The target was a SAM-dependent methyltransferase from Bacillales, possibly a single domain of the enzyme. Its binding site comprised an exposed, largely hydrophobic β-strand and the helices flanking it. The starting design, a 68-residue minibinder, paired its second strand with this edge and laid its helix and first strand on either side.

Target sequence: MREVRSYYEQFDEWGRLDREPVEFQVNLHYMRKHLPKSGTILDNGAGPGKYAIALAGSGYTVTVTDLTPGLVVQAEQHAKDAGVHASMDGFYTKDARDLSGFRDGSFDAALMLGPLYHLQEEADRRLAVQELARVTRMGGVIFVAFMRERGTY

Starting binder: MSDELDKLKEKYVKEIKEMKKEGLVGPIEIIEYVIYDPKRYTPIPFLLLVVRMKKEAEAEEEEEEEEE

The predicted pose of the binder on its target:
């Protein structure tokens, strides 16, 4: 019982980032280093939206996608609660491997930072990275996290 | 420890470079990578790659080098 409770606490990504802020702060550091001063950002596999909301608070226009509809709803509520909903350009349920609703080069930057998409197969990782690159403009930048484990919800 | 983490980092960097060679992502440059140590704050190692999409002029320059 104790192991089960500890295991589920590790899947609270919003709370985990609050409890373990070094990861969150280091990722934001590299984003601030390489993002343009302003522009449009895709947070692909955003989960509950913690990075998207931080970036919206910094003046970016942010679109959120996640495979899990409940997390997309949660991300929009968090954006409202944080007072940054006006800087959000949309909240969509999408698979990271199929972003066909977005045009080529339509974002200045894009993130894929440890979504619910546990892509253990190289073929799946290639599809997701290919789509992320496709929707990001020439001269733009992407931020990709590779090894991440998350529970099934 | 560090040897195994370096091999894992090399694996994912190689995957990105192979996608570039196969024309799947176009001309790119990996400009940062960060490995998060699982003993410090996560149960699983976490690799962040920062990749820039090269402009057409940069891509043409790279192609000329490969043809030599």
């Amino acid at each position: 019982m104790r192991e089960v409770r500890s295991y589920y606490e590790q899947f609270d990504e919003w709370g985990r980032l609050d409890r373990e802020p070094v990861e969150f702060q280091v990722n934001l550091h590299y984003m601030r280093k390489h993002l343009p001063k302003s522009g449009t950002i895709l947070d692909n596999g955003a989960g509950p939206g913690k990075y998207a909301i931080a970036l919206a608070g910094s003046g970016y226009t942010v679109t959120v996608t996640d495979l899990t509809p409940g997390l997309v709803v949660q991300a929009e509520q968090h954006a409202k609660d944080a007072g940054v909903h006006a800087s959000m350009d949309g909240f969509y349920t999408k698979d990271a491997r199929d972003l066909s609703g977005f045009r080529d080069g339509s974002f200045d930057a894009a993130l894929m930072l440890g979504p619910l998409y546990h892509l253990q197969e190289e073929a799946d990782r290639r599809l997701a990275v290919q789509e992320l690159a496709r929707v990001t403009r020439m001269g733009g930048v992407i931020f990709v996290a590779f090894m991440r484990e998350r529970g099934t919800y | 420890m560090s040897d195994e983490l370096d091999k894992l980092k090399e694996k994912y960097v190689k995957e990105i470079k192979e996608m570039k060679k196969e024309g799947l992502v176009g001309p790119i440059e990996i400009i940062e990578y960060v490995i998060y140590d699982p003993k410090r704050y996560t149960p699983i190692p976490f690799l962040l790659l920062v990749v820039r999409m090269k402009k057409e002029a940069e891509a043409e320059e790279e192609e000329e080098e490969e043809e030599e």

All structures and binding effects were predicted from modelled interfaces, and none was measured. Each variant was built on the best design so far, termed the template, which changed only where stated. Residues belong to the binder unless assigned to the target.

## Variant 1

Glutamine in place of Glu15 and Lys55, with aspartate in place of Glu22, reduced predicted binding. Asp22 preserved the salt bridge to target Arg126, and residue 55 shifted from target Gly139 to Met138. Neutral Gln15, however, lost the helix's salt bridge to target Arg125, a plausible cause of the decline.

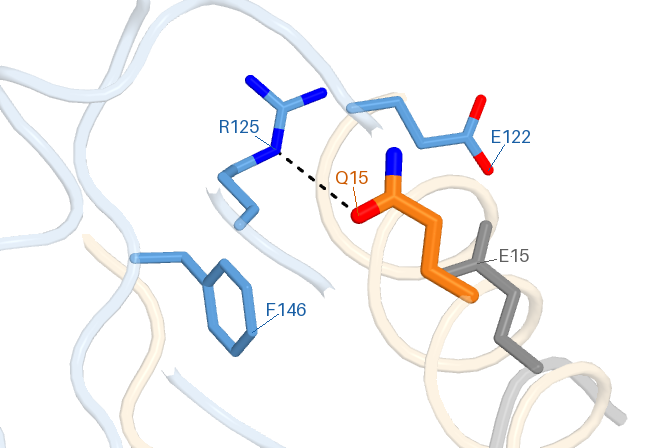
Glutamine (orange) in place of Glu15 (gray), with target Glu122, Arg125 and Phe146 (blue). These views use one predicted model apiece and draw its polar contacts as dashes; the discussion ignores those that don't recur across predictions.

## Variant 2

Isoleucine in place of Tyr36 and Val51, with tyrosine in place of Ile44, was predicted to be beneficial and gave the new template. On the first strand, Ile36 traded a hydrogen bond to target Asn27 for packing against target Glu23. On the second, the larger Tyr44 reached target Arg150 as well as Met147, while Ile51 maintained backbone pairing. Their contributions could not be separated.

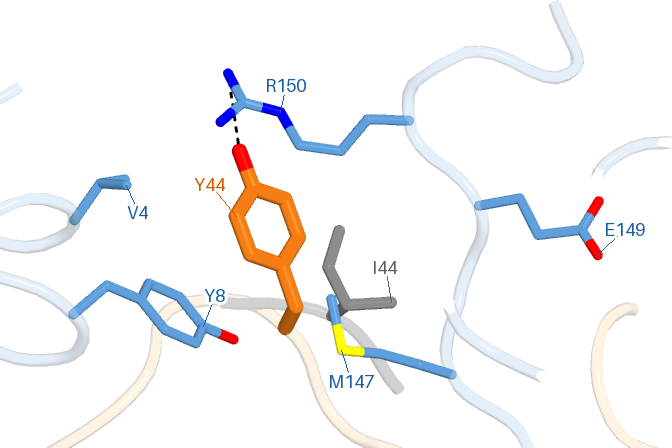
Tyrosine in place of Ile44, with target Met147, Glu149 and Arg150.

## Variant 3

With alanine in place of Ile36 and valine in place of Pro45, predicted binding became far worse. The binder could not be placed reliably, leaving its contacts unknown. Ile36 had rested against target Glu23 and Val26, which alanine may have been too short to reach; Pro45 had only grazed the target.

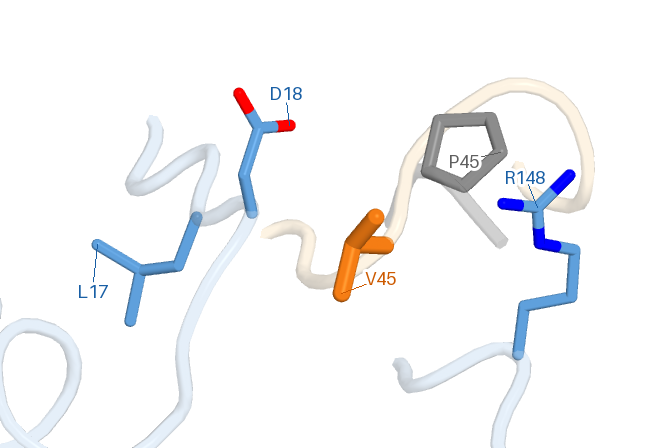
Valine in place of Pro45, with target Leu17, Asp18 and Arg148.

## Variant 4

Valine in place of both Met19 and Ile51 greatly hindered modelled binding. Val19 still met target Arg126, Val129 and Gln130, and Val51 still paired with target Ile142, so the contacts explained little. Short, β-branched valine may have suited the helix less well than methionine.

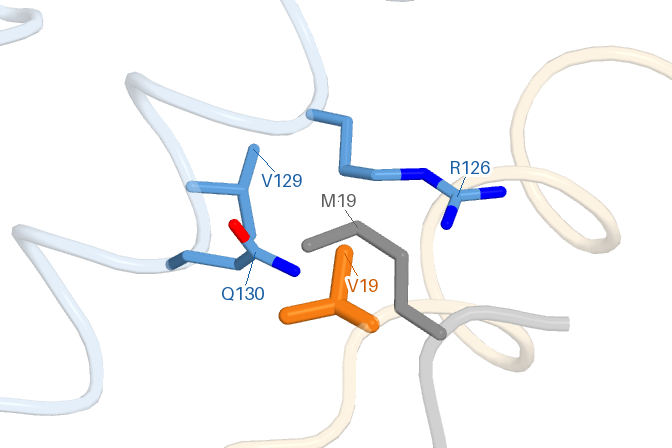
Valine in place of Met19, with target Arg126, Val129 and Gln130.

## Variant 5

Bearing serine in place of Leu49, valine in place of Ile51 and arginine in place of Lys55, the binder was predicted to bind far less strongly. Strand pairing survived, but small, polar Ser49 offered less hydrophobic surface to target Phe146, and Arg55 brought positive charge near target Arg137. Either could have contributed, as could Val51.

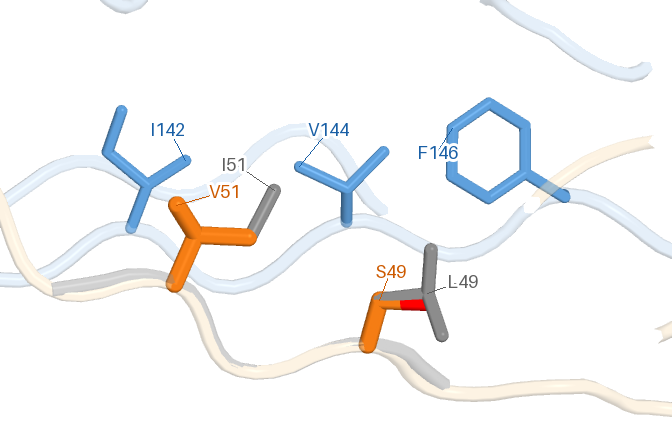
Serine in place of Leu49 and valine in place of Ile51, with target Ile142, Val144 and Phe146.

## Variant 6

Isoleucine in place of Tyr44 and threonine in place of Phe46 did little to predicted binding. Residue 44 exchanged target Arg150 for Arg148, and residue 46 lost target Glu23 and Ala145. Both strand positions still touched target Met147, which perhaps sufficed.

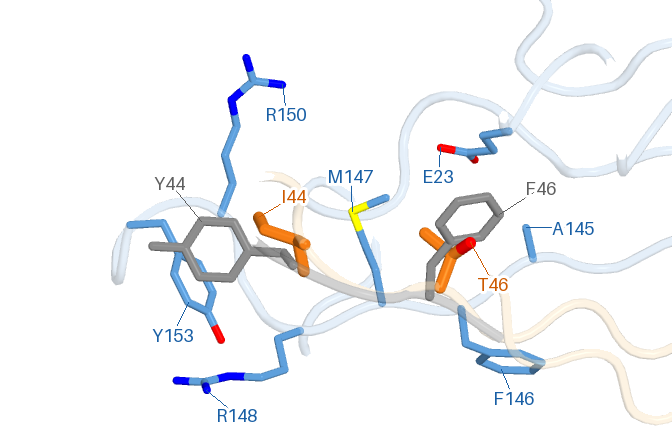
Isoleucine in place of Tyr44 and threonine in place of Phe46, with target Glu23, Met147, Arg148 and Arg150.

## Variant 7

Glutamine in place of Glu4 and tryptophan in place of Leu47 were detrimental to computed binding. Neutralizing residue 4 removed the helix's salt bridge to target Arg148. Trp47 retained leucine's backbone bond and packing with target Phe146, but its bulk found no new partner to offset that loss.

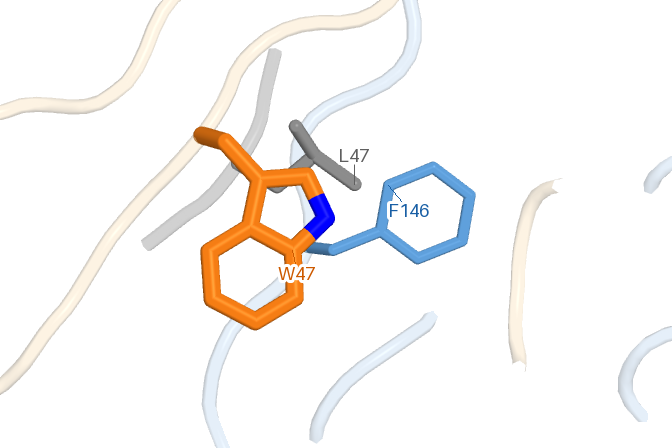
Tryptophan in place of Leu47, with target Phe146.

## Variant 8

With histidine in place of Tyr12 and tryptophan in place of Val34, predicted binding worsened. His12 remained against target Arg125 and Phe146, whereas Trp34 lost valine's contact with target Tyr30. Neighbouring Tyr33 now engaged target Tyr30 and His34, suggesting that the large indole had disturbed the first strand.

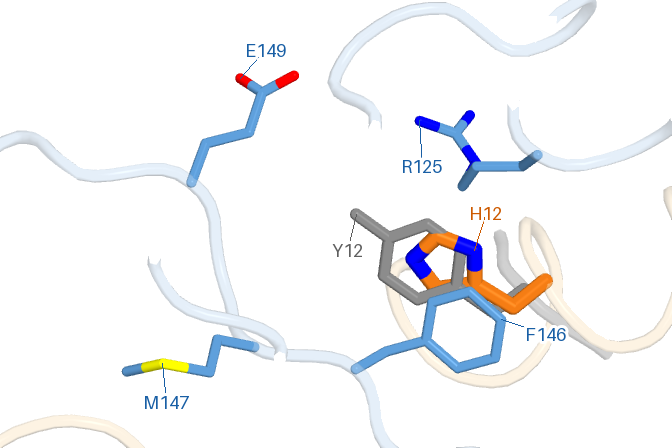
Histidine in place of Tyr12, with target Arg125 and Phe146.

## Variant 9

Glutamine in place of Glu15 and phenylalanine in place of Ile51 hindered modelled binding. Phe51 added packing against target Ile142 and Val144, but Gln15 again forfeited the salt bridge to target Arg125. This recurrence implicated the lost charge, although crowding by the ring remained possible.

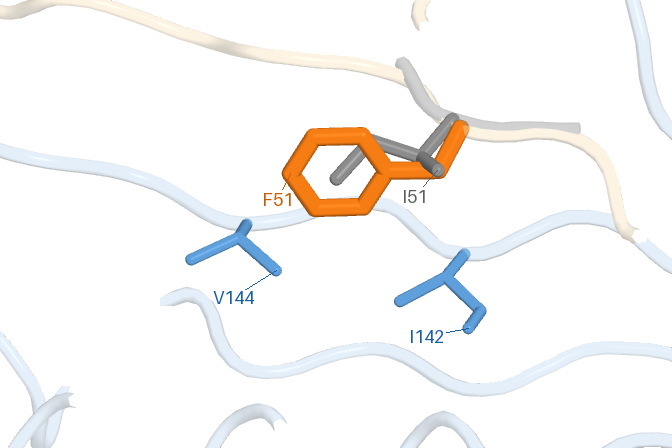
Phenylalanine in place of Ile51, with target Ile142 and Val144.

## Variant 10

Bearing alanine in place of Tyr33 and threonine in place of Lys55, the binder was expected to bind more strongly and became the template. Neither residue at 33 engaged the target steadily, and Thr55 only brushed target Met138 and Gly139, where lysine had packed against the latter. The benefit may have been indirect, as Lys54 gained a backbone hydrogen bond to target Gly139 and Glu56 settled against target Met138.

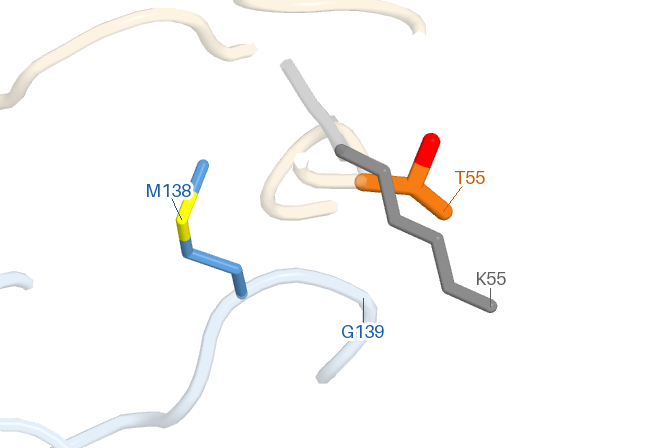
Threonine in place of Lys55, with target Met138 and Gly139.

## Variant 11

Lysine in place of Tyr12 and isoleucine in place of Pro45 benefited predicted binding, and both entered the template. Lys12 kept contact with target Phe146, though near the like-charged target Arg125. Unlike proline, Ile45 possessed an amide hydrogen, and it extended backbone pairing to target Arg148. It also packed against target Arg150, which gained a salt bridge with Asp37. This extension probably outweighed the loss of the Glu4 salt bridge and the Lys54 backbone bond.

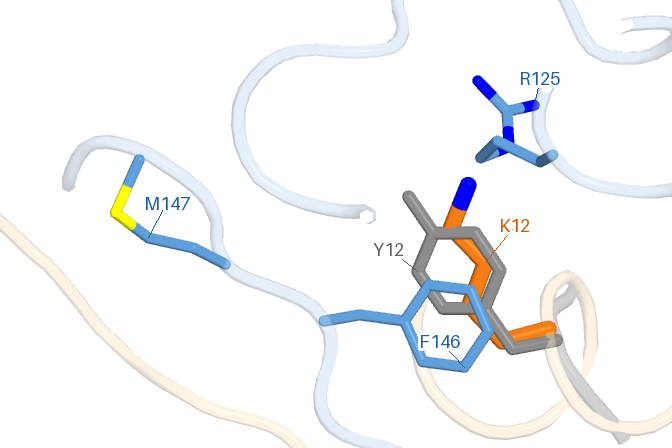
Lysine in place of Tyr12, with target Arg125, Phe146 and Met147.

## Variant 12

Isoleucine in place of Val25 and threonine in place of Phe46 were roughly neutral for computed binding. Loop residue 25 moved from target Val129 to Gln130 while keeping target Ala133. Thr46 made only glancing contacts where phenylalanine had covered target Glu23, Tyr117 and Met147, again suggesting that the ring was dispensable.

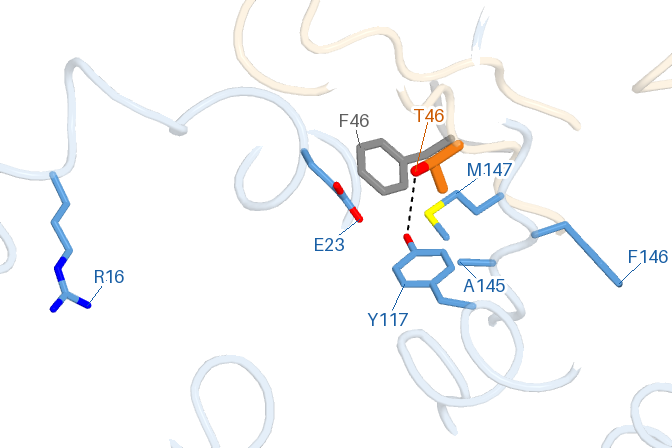
Threonine in place of Phe46, with target Glu23, Tyr117 and Met147.

## Variant 13

With threonine in place of Phe46 and tyrosine in place of Met53, predicted binding declined. Thr46 had been tolerated twice, making Tyr53 the likelier cause. It kept the backbone bonds at the strand's end but lost packing against target Ala133, Gly140 and Ile142, perhaps because a rigid ring fitted poorly where flexible methionine had lain.

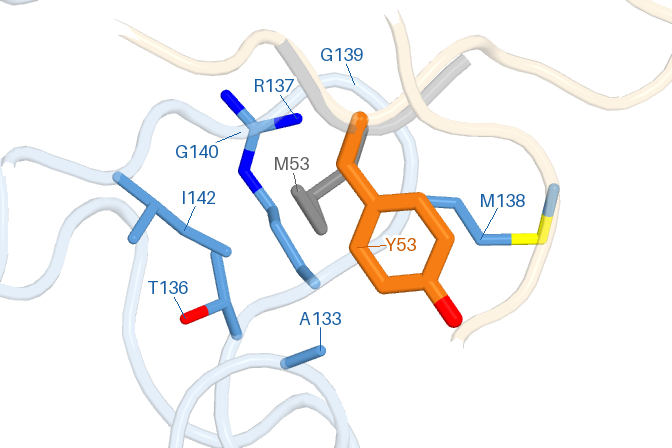
Tyrosine in place of Met53, with target Ala133, Thr136, Met138 and Ile142.

## Variant 14

Glutamate in place of Lys7 and leucine in place of Met53 were approximately binding-neutral in the model. Residue 7, previously unengaged, merely skimmed target Arg148. Leu53 covered less than methionine but retained the backbone bonds and packing against target Ala133 and Thr136, suggesting that another aliphatic side chain could serve.

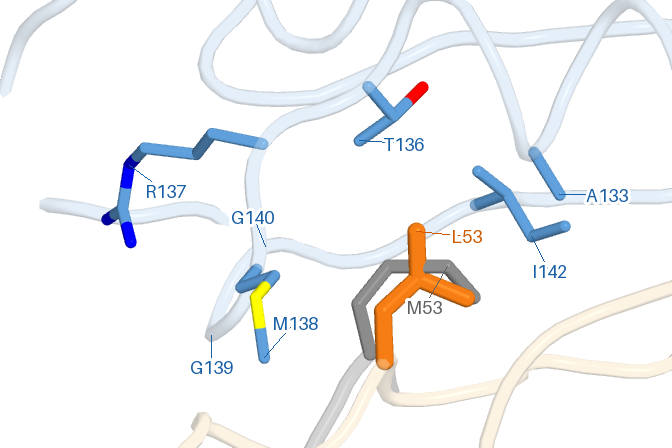
Leucine in place of Met53, with target Ala133, Thr136 and Ile142.

## Variant 15

Bearing serine in place of Glu32, tryptophan in place of Val34 and arginine in place of Leu48, the binder was predicted to bind much less strongly. Ser32 lost the salt bridge to target Lys33 and hydrogen bond to target His34, while Arg48 abandoned leucine's packing against target Tyr30 and Phe143. New polar bonds, from Arg48 to target Glu23 and Tyr117 and from Trp34 to target Asn27, apparently could not compensate.

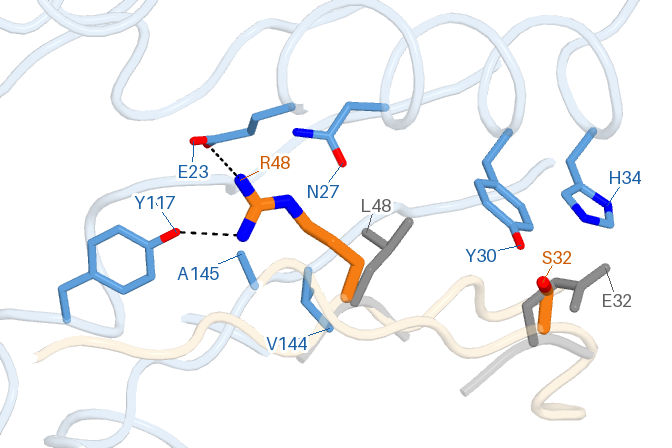
Arginine in place of Leu48 and serine in place of Glu32, with target Glu23, Tyr30, His34 and Tyr117.

## Variant 16

Isoleucine in place of Tyr44 and histidine in place of Thr55 sharply reduced predicted binding. Tyr44 had lain against target Met147 and Glu149, and Thr55 was peripheral, but no dependable bound arrangement emerged for comparison. Ile44 had been tolerated on an earlier template, and the cause remained unresolved.

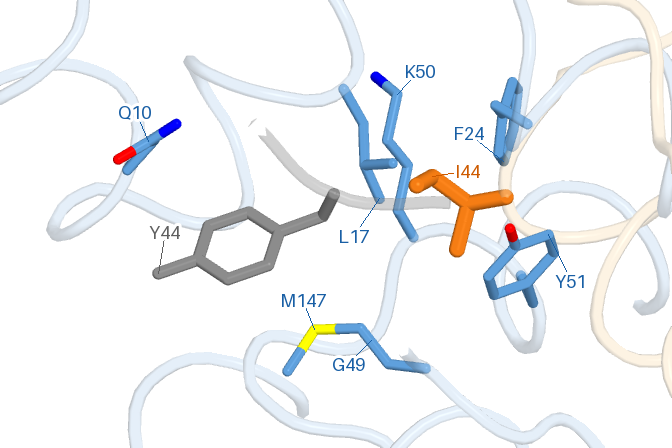
Isoleucine in place of Tyr44, overlaid on the template's pose, with target Leu17, Phe24 and Met147.

## Variant 17

With isoleucine in place of Val34 and glutamate in place of Thr42, predicted binding stayed about where it was. Ile34, chemically close to valine, preserved packing against target Tyr30. Loop residue Glu42 approached the like-charged target Glu20 but retained the backbone hydrogen bond to target Arg150, which may explain its tolerance.

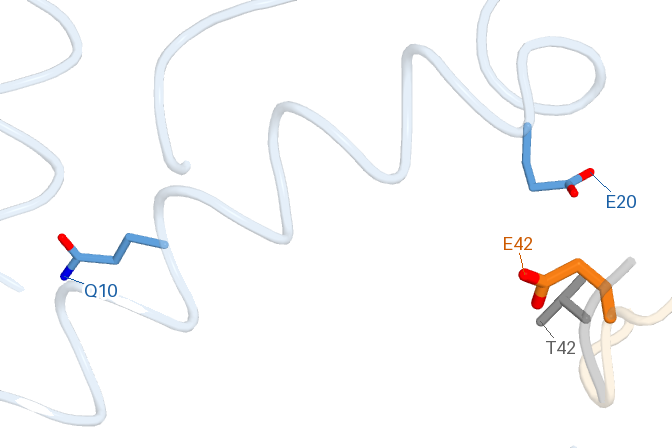
Glutamate in place of Thr42, with target Gln10 and Glu20.

## The resulting design

The best design was variant 11, which carried forward the substitutions of variants 2 and 10. Its interface was modelled confidently, and its predicted binding was far better than that of the starting binder.

Final sequence: MSDELDKLKEKKVKEIKEMKKEGLVGPIEIIEAVIIDPKRYTPYIFLLLVIRMKTEAEAEEEEEEEEE

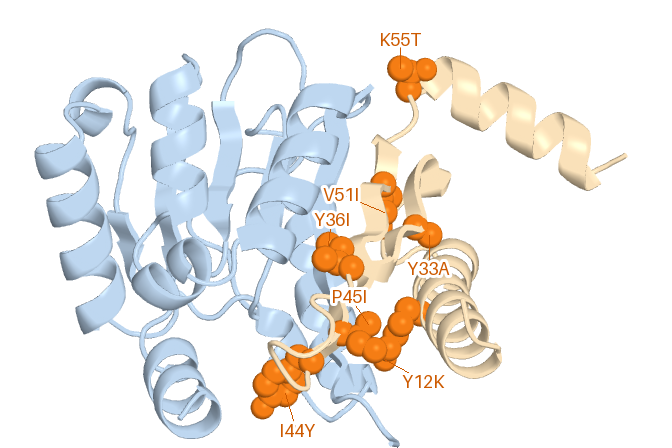
The final complex, with the target in pale blue, the binder in pale orange and the substituted side chains as orange spheres.

Overall, the predictions favored a long binder strand paired with the target from Gly139 to Arg150, with isoleucine rather than proline at position 45. Its side chains were best kept aliphatic: leucines 47 to 49 against target Tyr30, Phe143 and Phe146, isoleucine at 51, and methionine or leucine at 53. Position 46 was more permissive.

On the flanking target helices, the predictions favored methionine at 19, valine or isoleucine at 34 and isoleucine at 36, with glutamates at 15 and 32 opposite target Arg125 and Lys33. They disfavored removing those charges, shortening residues 19 or 36, placing polar side chains at 48 or 49, and introducing large aromatic rings at 34, 47, 51 or 53. Because substitutions were always combined, each of these preferences remained an inference.